Substitutions in a nanobody against an Atopobiaceae nucleoside 2-deoxyribosyltransferase

An exposed helical glutamate marks this site on the nucleoside 2-deoxyribosyltransferase from Atopobiaceae, where it meets the CDR2 loop of a 113-residue nanobody. All structures and effects on binding are computed from a model's assessment of the interface, not measured.

Target sequence: MSETKPEDVFRGEQCFISGPVTGVENRNKPAFDAVKKWLLYEGAEVAYNPTEDINPDISWEEAMRTCIRVLAEYPFSVLVCLPGSLESSGSTLEQSIAEALDMKIVYLDQSAVDKLKAEVGV

Starting nanobody: QVQLQESGGGLVQAGGSLRLSCAASGNISSIYFEGWYRQAPGKEREFVAAIFRKGTTGYADSVKGRFTISRDNAKNTVYLQMNSLKPEDTAVYYCASQYLKYWGQGTQVTVSS

Backbone model:
């Protein structure tokens, strides 16, 4: 059995975390937080967690304008998508922008995120 | 404003194939995303397949390897080729666009054993 090192896909990368917020318990913040910690552990240079930036009292449009500005003006190389991203209007818009900007798009499955949440205690 | 119209649904035996079409009209230059979603009775609508402006595609695990999404830019039409159909694929299939803002009316797919 070979001992597999963590994949270096995130090492040195500029990561933007994308996923559903609206209608998810606690604005899905535990998942965003866990994935941010994990990306930094894996060697990502930046792991942007939009739930840290977005005041929950602002409109969807205002939140989206902030995310689009950040995504467009900072040289992100990877969009990291949480489970449910393809059912989220905000995340599908971010995925469209990422594709237009030739970013790598990575989809995390639910079991992977659940494991990460348990490991980091969030 | 974008209008989406699905077609190609029907009744098919398990193991068979269907091709769904989603014709887009209106402000089509603003389309950066088109996707197929489905809803079976008593269940929530679920993601099936997506295609982005530059042609990147994605699939739900349950359909990967069996379904293929494609686009004909000349016809402003997105296709879902569904092969090796199973009774579990029975649902109303919807086309959606523009961060899930615009939806078609749906087309029924029924897979009998």
């Amino acid at each position: 059995m070979s001992e597999t090192k963590p994949e270096d896909v995130f090492r040195g990368e500029q990561c933007f975390i994308s996923g559903p917020v609206t209608g998810v318990e606690n604005r899905n913040k535990p998942a965003f937080d866990a994935v941010k910690k994990w990306l930094l552990y894996e060697g990502a240079e930046v792991a942007y967690n939009p739930t840290e930036d977005i005041n929950p009292d602002i409109s969807w449009e205002e939140a989206m304008r902030t995310c689009i500005r950040v995504l467009a003006e900072y040289p992100f190389s990877v969009l990291v998508c949480l489970p449910g991203s393809l059912e989220s209007s905000g995340s599908t818009l971010e995925q469209s922008i990422a594709e237009a900007l030739d970013m790598k798009i990575v989809y995390l499955d639910q079991s992977a995120v659940d494991k990460l949440k348990a490991e980091v205690g969030v | 404003q974008v209008q989406l119209q699905e077609s190609g649904g029907g009744l098919v035996q398990a193991g068979g194939s269907l091709r769904l079409s989603c014709a887009a009209s209106g402000n089509i230059s603003s389309i950066y995303f088109e996707g197929w979603y489905r809803q079976a009775p008593g269940k929530e609508r679920e993601f099936v397949a997506a295609i982005f402006r530059k042609g990147t595609t994605g699939y739900a695990d349950s359909v990967k390897g069996r379904f293929t999404i494609s686009r004909d830019n000349a016809k402003n039409t997105v296709y879902l080729q569904m092969n090796s159909l199973k009774p579990e694929d029975t649902a109303v299939y919807y086309c959606a666009s523009q961060y899930l803002k615009y939806w078609g009316q749906g087309t029924q797919v029924t897979v009998s054993s």

Numbering runs sequentially along each chain, not by an antibody scheme. Initially, binder K54, G55 and T56 hydrogen-bond to the glutamate, target E99, with binder F52 alongside. Binder F33 in CDR1 rests on target T92, while framework Y37 and F47 and CDR3 residues Y99 and L100 cover the region around target L86, E87 and S89.

The first step makes the substitution F52Y in CDR2, where the phenylalanine lies against target Q95, S96 and E99. Predicted binding is weaker, and the starting design stays. The variant cannot be placed reliably, perhaps because the added hydroxyl has no room or polar partner.

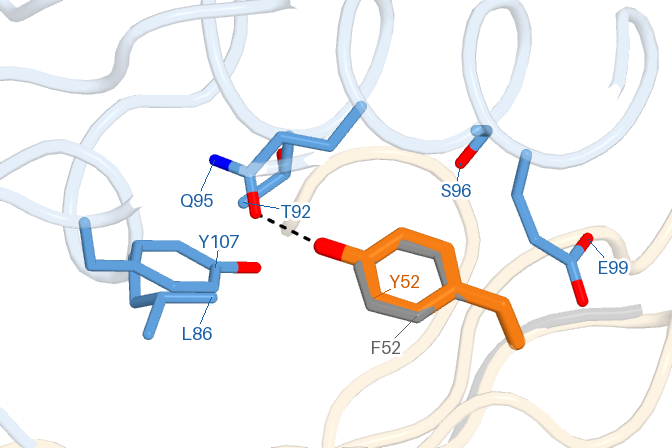
F52Y is shown with the old side chain in gray, the new one in orange, and target residues including Q95, S96 and E99 in blue. Here and below, any dashes link polar atoms that lie close in one sampled model; only those that persist from model to model count as bonds in the text.

Step 2 combines T57I and G58A, at CDR2 positions with no steady target contact. Predicted binding is much stronger, and both are carried forward. A58 now meets target Y107 and binder Y37 settles against target L86, while I57 makes no lasting contact. The alanine methyl may fill a gap, though neither substitution is tested alone.

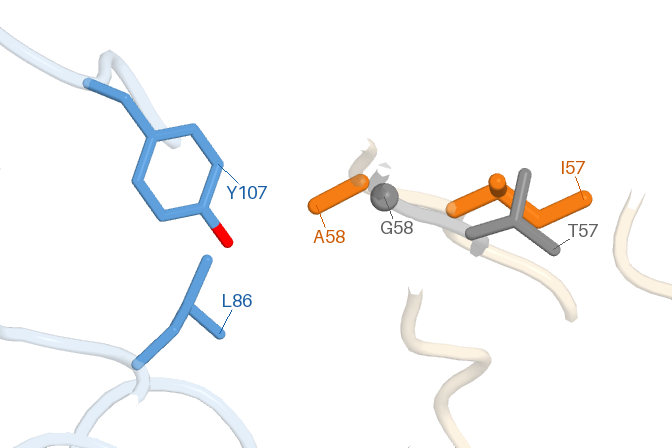
G58A and T57I are shown with target L86 and Y107.

Step 3 pairs Y32R in CDR1 with Y99G in CDR3. The first tyrosine touches target S96, and the second W60, S89 and L93. Predicted binding is essentially unchanged, so neither is kept. Both new residues only graze the target; binder K54 gains packing against target A100, and G55 loses its bond to E99. The two tyrosines may contribute little.

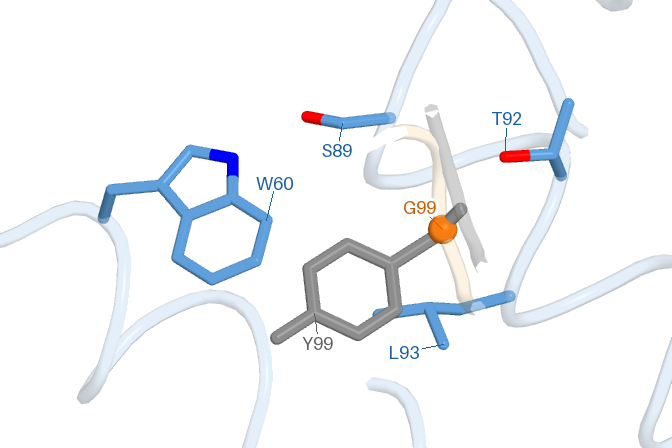
Y99G is shown with target W60, S89, T92 and L93.

Y99N alone next replaces the ring that contacts target W60, S89 and L93. This leaves predicted binding about the same, and Y99 stays. Asparagine still reaches S89 and L93, and binder K54 loses its hydrogen bond to target A100. The W60 contact appears dispensable.

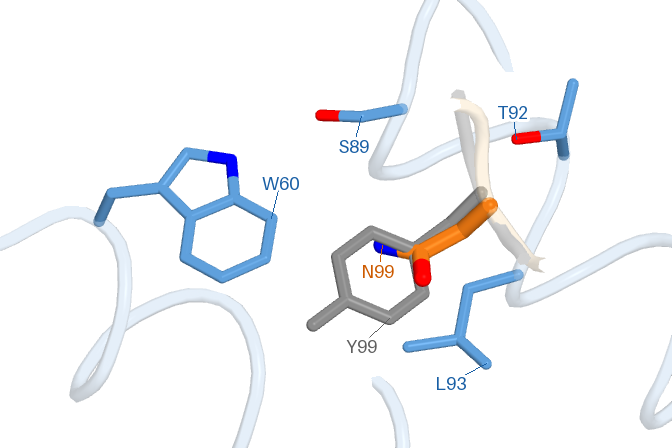
Y99N is shown with target W60, S89, T92 and L93.

In step 5, F33N replaces the ring on target T92, and K54H replaces a lysine that bonds to target E99 and A100 and forms a salt bridge with D102. Predicted binding is greatly reduced, and the pair is dropped. No dependable arrangement emerges; lost packing, lost charge or both could be responsible.

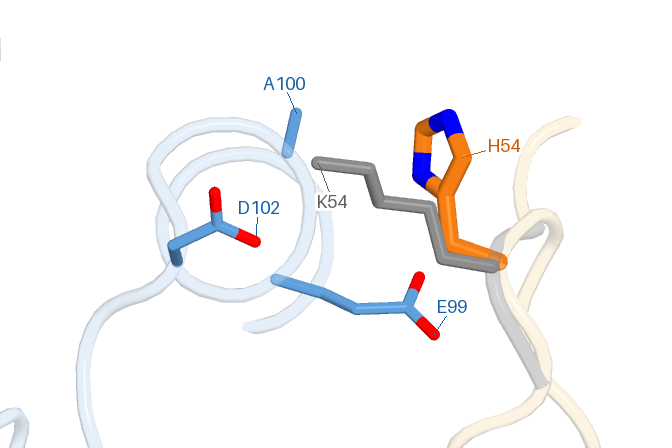
K54H is shown with target E99, A100 and D102.

Step 6 introduces Y32D, F33H, F52V and Y99F, altering aromatic residues that together cover target W60 and the surface from S89 to E99. The result is much weaker predicted binding, and none is kept. The binding position becomes uncertain, plausibly because so much nonpolar surface disappears.

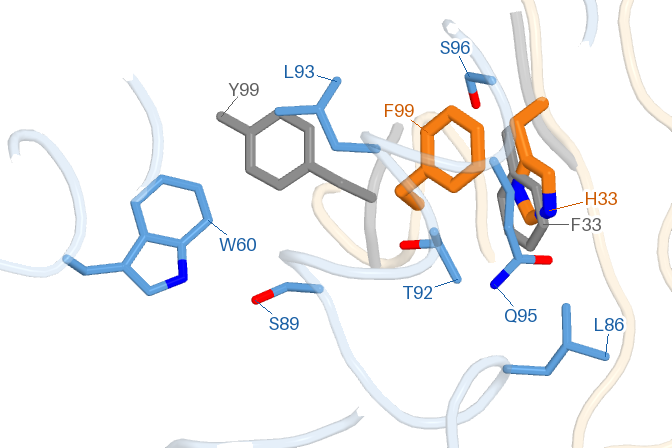
Y99F and F33H are laid onto the earlier design's pose, near target W60, S89, T92 and L93.

Step 7 makes Y32W, T56L, Y99R and L100I. The tyrosines contact target S96, W60, S89 and L93, T56 bonds to target E99, and L100 touches target E87 and S88. Predicted binding is sharply reduced, and the set is discarded. Without a reliable complex the cause is unclear, although leucine cannot replace threonine's side-chain hydrogen bond.

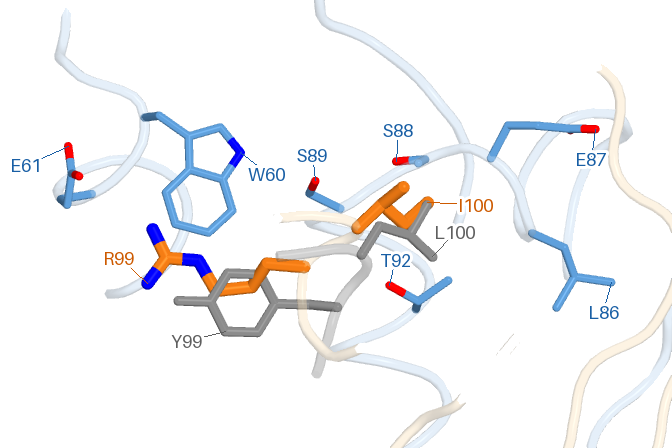
Y99R and L100I are shown with target residues including W60, E87, S88 and S89.

R53K then changes a CDR2 residue that has a backbone hydrogen bond to target E99. Predicted binding is effectively unchanged, and R53 stays. The bond persists, as expected for an interaction that does not use the binder's side chain.

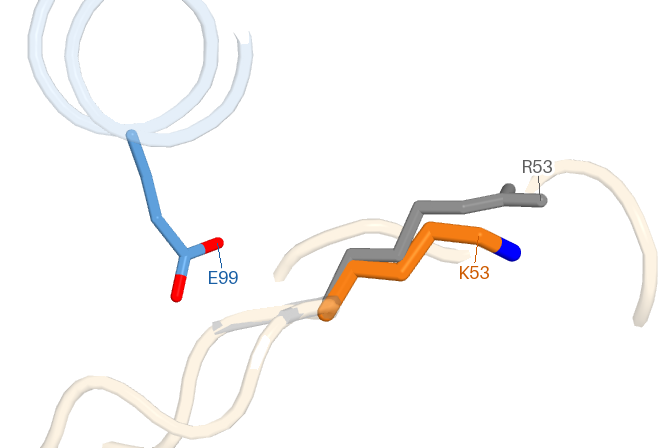
R53K is shown with target E99.

Step 9 is T56H, at the CDR2 threonine that rests on target E99 and bonds to it through backbone and side chain. Predicted binding is improved, making this the best design so far. Histidine keeps the backbone bond and packing at E99, reaches target I105 and Y107, and hydrogen-bonds to Y107. This hold on the strand probably outweighs losing the side-chain bond to E99 and binder K54's bond to A100.

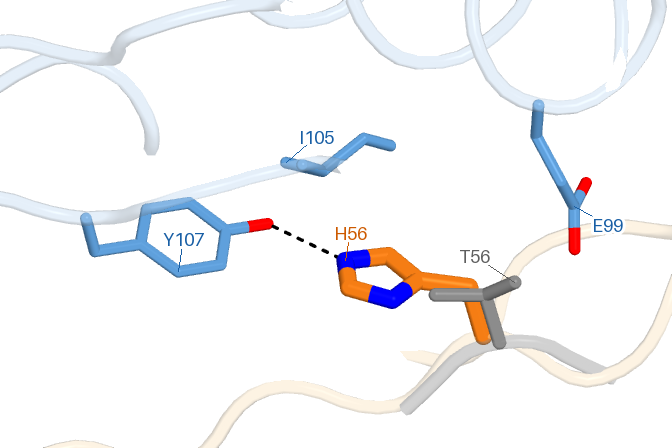
T56H is shown with target E99, I105 and Y107.

Step 10 brings together I28V, Y32F, R53K and Q98N. Beforehand, Y32 only brushes target S96, R53 bonds to target E99, and neither I28 in CDR1 nor Q98 in CDR3 has a steady contact. Predicted binding is stronger, and all four are carried forward. F32 lies against target L93 and S96, K53 keeps the backbone bond, and V28 and N98 gain no contacts. A less polar ring may sit better beside L93, but the step does not isolate it.

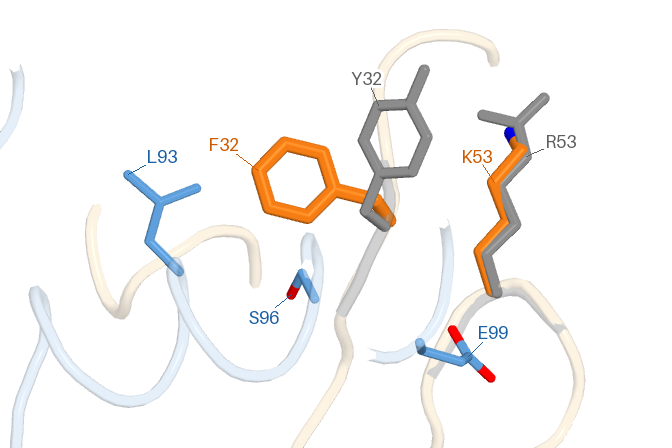
Y32F and R53K are shown with target L93, S96 and E99.

F52S and Y99M next remove the ring on target Q95, S96 and E99 and the ring on W60, S89 and L93. Predicted binding is far weaker, and both are dropped. The complex is no longer well defined. Since position 99 tolerates glycine and asparagine, losing F52 is the likelier cause.

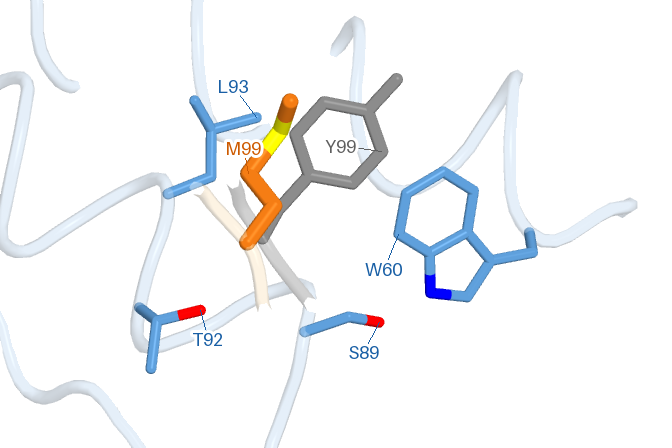
Y99M is shown with target W60, S89, T92 and L93.

Step 12 applies F52T, H56S, Y99F and L100Q, changing those same rings, the histidine on target E99, I105 and Y107, and the leucine on target E87 through S89. A large reduction in predicted binding follows, and none is retained. The nanobody has no settled position, possibly because polar replacements weaken packing in both CDR2 and CDR3.

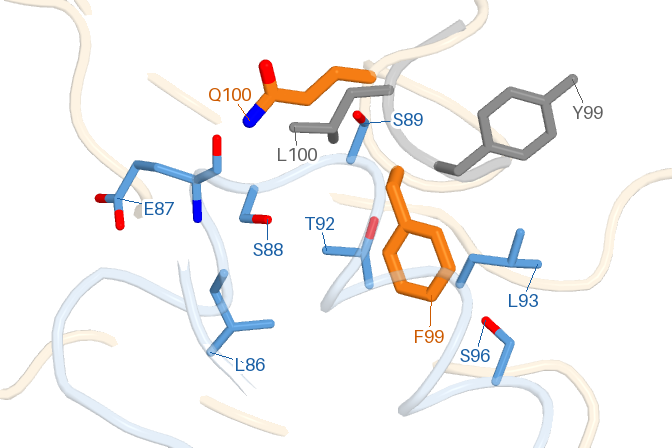
Y99F and L100Q are laid onto the earlier design's pose, near target E87, S88, S89 and L93.

Step 13 tests F32R alone, at the CDR1 ring touching target L93 and S96. Predicted binding is reduced, so F32 stays. Arginine only skims S96 and E99 and loses L93, which suggests that nonpolar packing here is useful. That would fit step 3, where the replaced tyrosine has no L93 contact to lose.

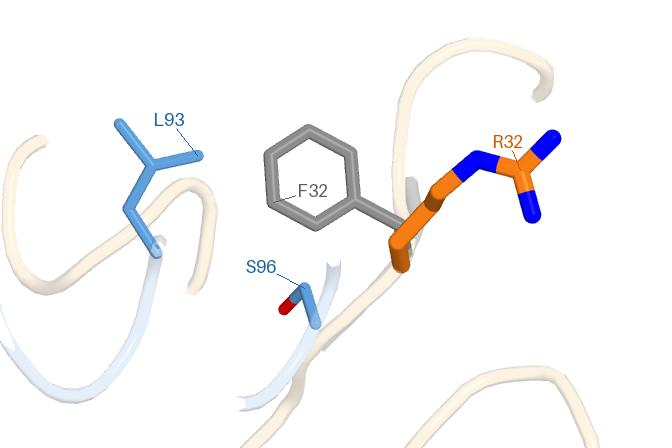
F32R is shown with target L93 and S96.

Step 14 combines F52L and K54F, whose original residues span target Q95, S96, E99 and D102, with Y99V and L100P, whose originals cover target W60, E87 through S89, and L93. Predicted binding is much weaker, and the set is dropped. No trustworthy complex is available to explain this, though a lost salt bridge, a lost ring at 52 and a proline-constrained CDR3 are all candidates.

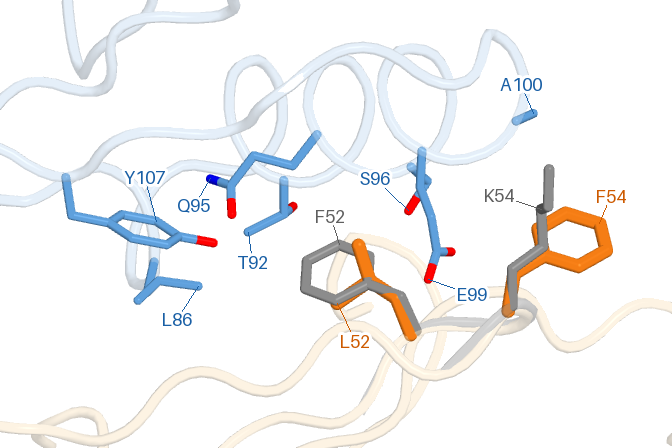
F52L and K54F are shown with target residues including Q95, S96, E99 and A100.

In step 15, F32K replaces the ring on target L93 and S96, and A50D replaces a CDR2 alanine lightly touching target L86. Predicted binding is greatly reduced, and neither is kept. Placement becomes unreliable. Burying a carboxylate beside L86 could add to the cost of removing the ring.

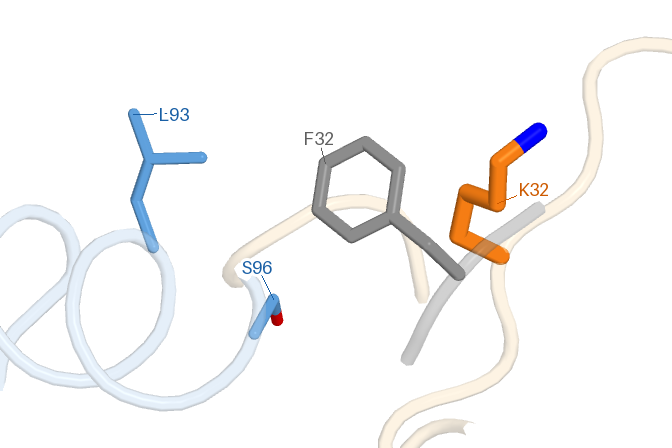
F32K is laid onto the earlier design's pose, beside target L93 and S96.

Step 16 makes F33R, K53R, K54S and Y99G. F33 touches target T92, both lysines bond to target E99, K54 pairs with target D102, and Y99 meets target W60, S89 and L93. Predicted binding is far weaker, so the best design so far stands. The variant docks without certainty. Arginine at 53 and glycine at 99 are tolerated earlier, pointing toward F33R, K54S or both.

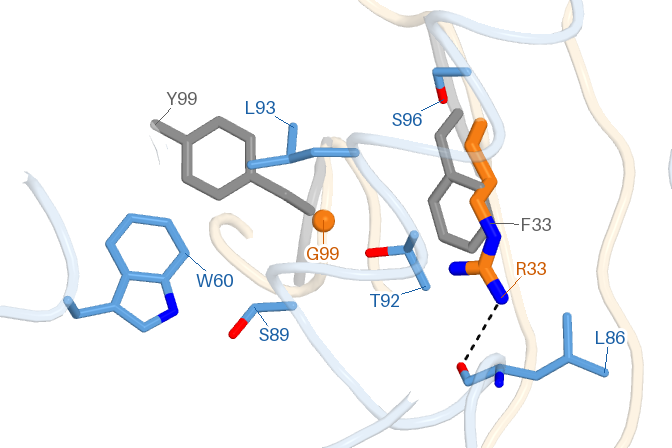
Y99G and F33R are shown with target residues including W60, S89, T92 and L93.

Step 17 introduces F33V, F52R, K54Y and Y99W, at residues contacting target W60, D102 and the helical surface from S89 to E99. Predicted binding is heavily reduced, and none is adopted. No convincing arrangement is found, plausibly because the helix loses both phenylalanines while D102 loses its charged partner.

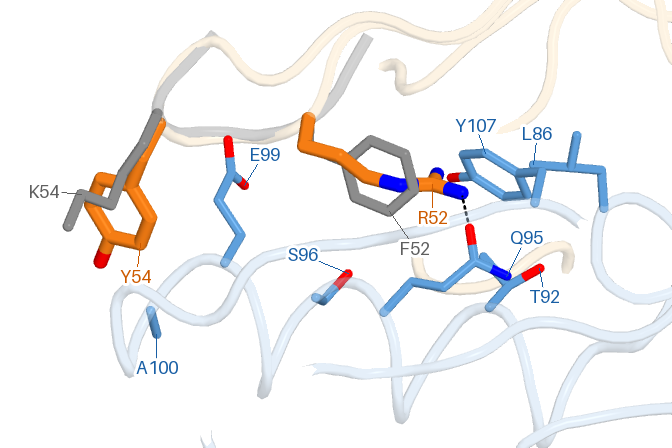
F52R and K54Y are shown with target residues including Q95, S96, E99 and A100.

The best design overall comes from step 10 and carries I28V, Y32F, R53K, T56H, T57I, G58A and Q98N. Its predicted binding is much stronger than that of the starting nanobody, and its interface is modelled with confidence.

Final nanobody: QVQLQESGGGLVQAGGSLRLSCAASGNVSSIFFEGWYRQAPGKEREFVAAIFKKGHIAYADSVKGRFTISRDNAKNTVYLQMNSLKPEDTAVYYCASNYLKYWGQGTQVTVSS

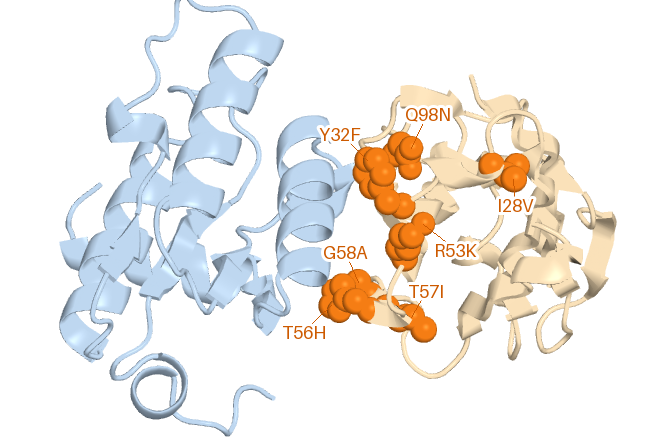
The whole final complex shows the target in pale blue and the binder in pale orange, with side chains that differ from the start as orange spheres.

The predictions favor a binder that covers the target helix from T92 to E99 with phenylalanines at 32, 33 and 52, and holds target E99 through backbone hydrogen bonds from positions 53 to 56. They also favor histidine at 56 reaching target I105 and Y107, probably helped by alanine at 58, and lysine at 54 opposite target D102. Binder Y37, F47 and L100 cover target L86 through S89. Single substitutions support the choices at 32, 52 and 56; the others rest on combined changes or modelled contacts alone.

Binder position 53 accepts either arginine or lysine, and 99 tolerates smaller residues. The predictions argue against even an added hydroxyl at 52 and against arginine in place of F32. Less directly, they disfavor an acid at 50 and replacing F33 and K54 together.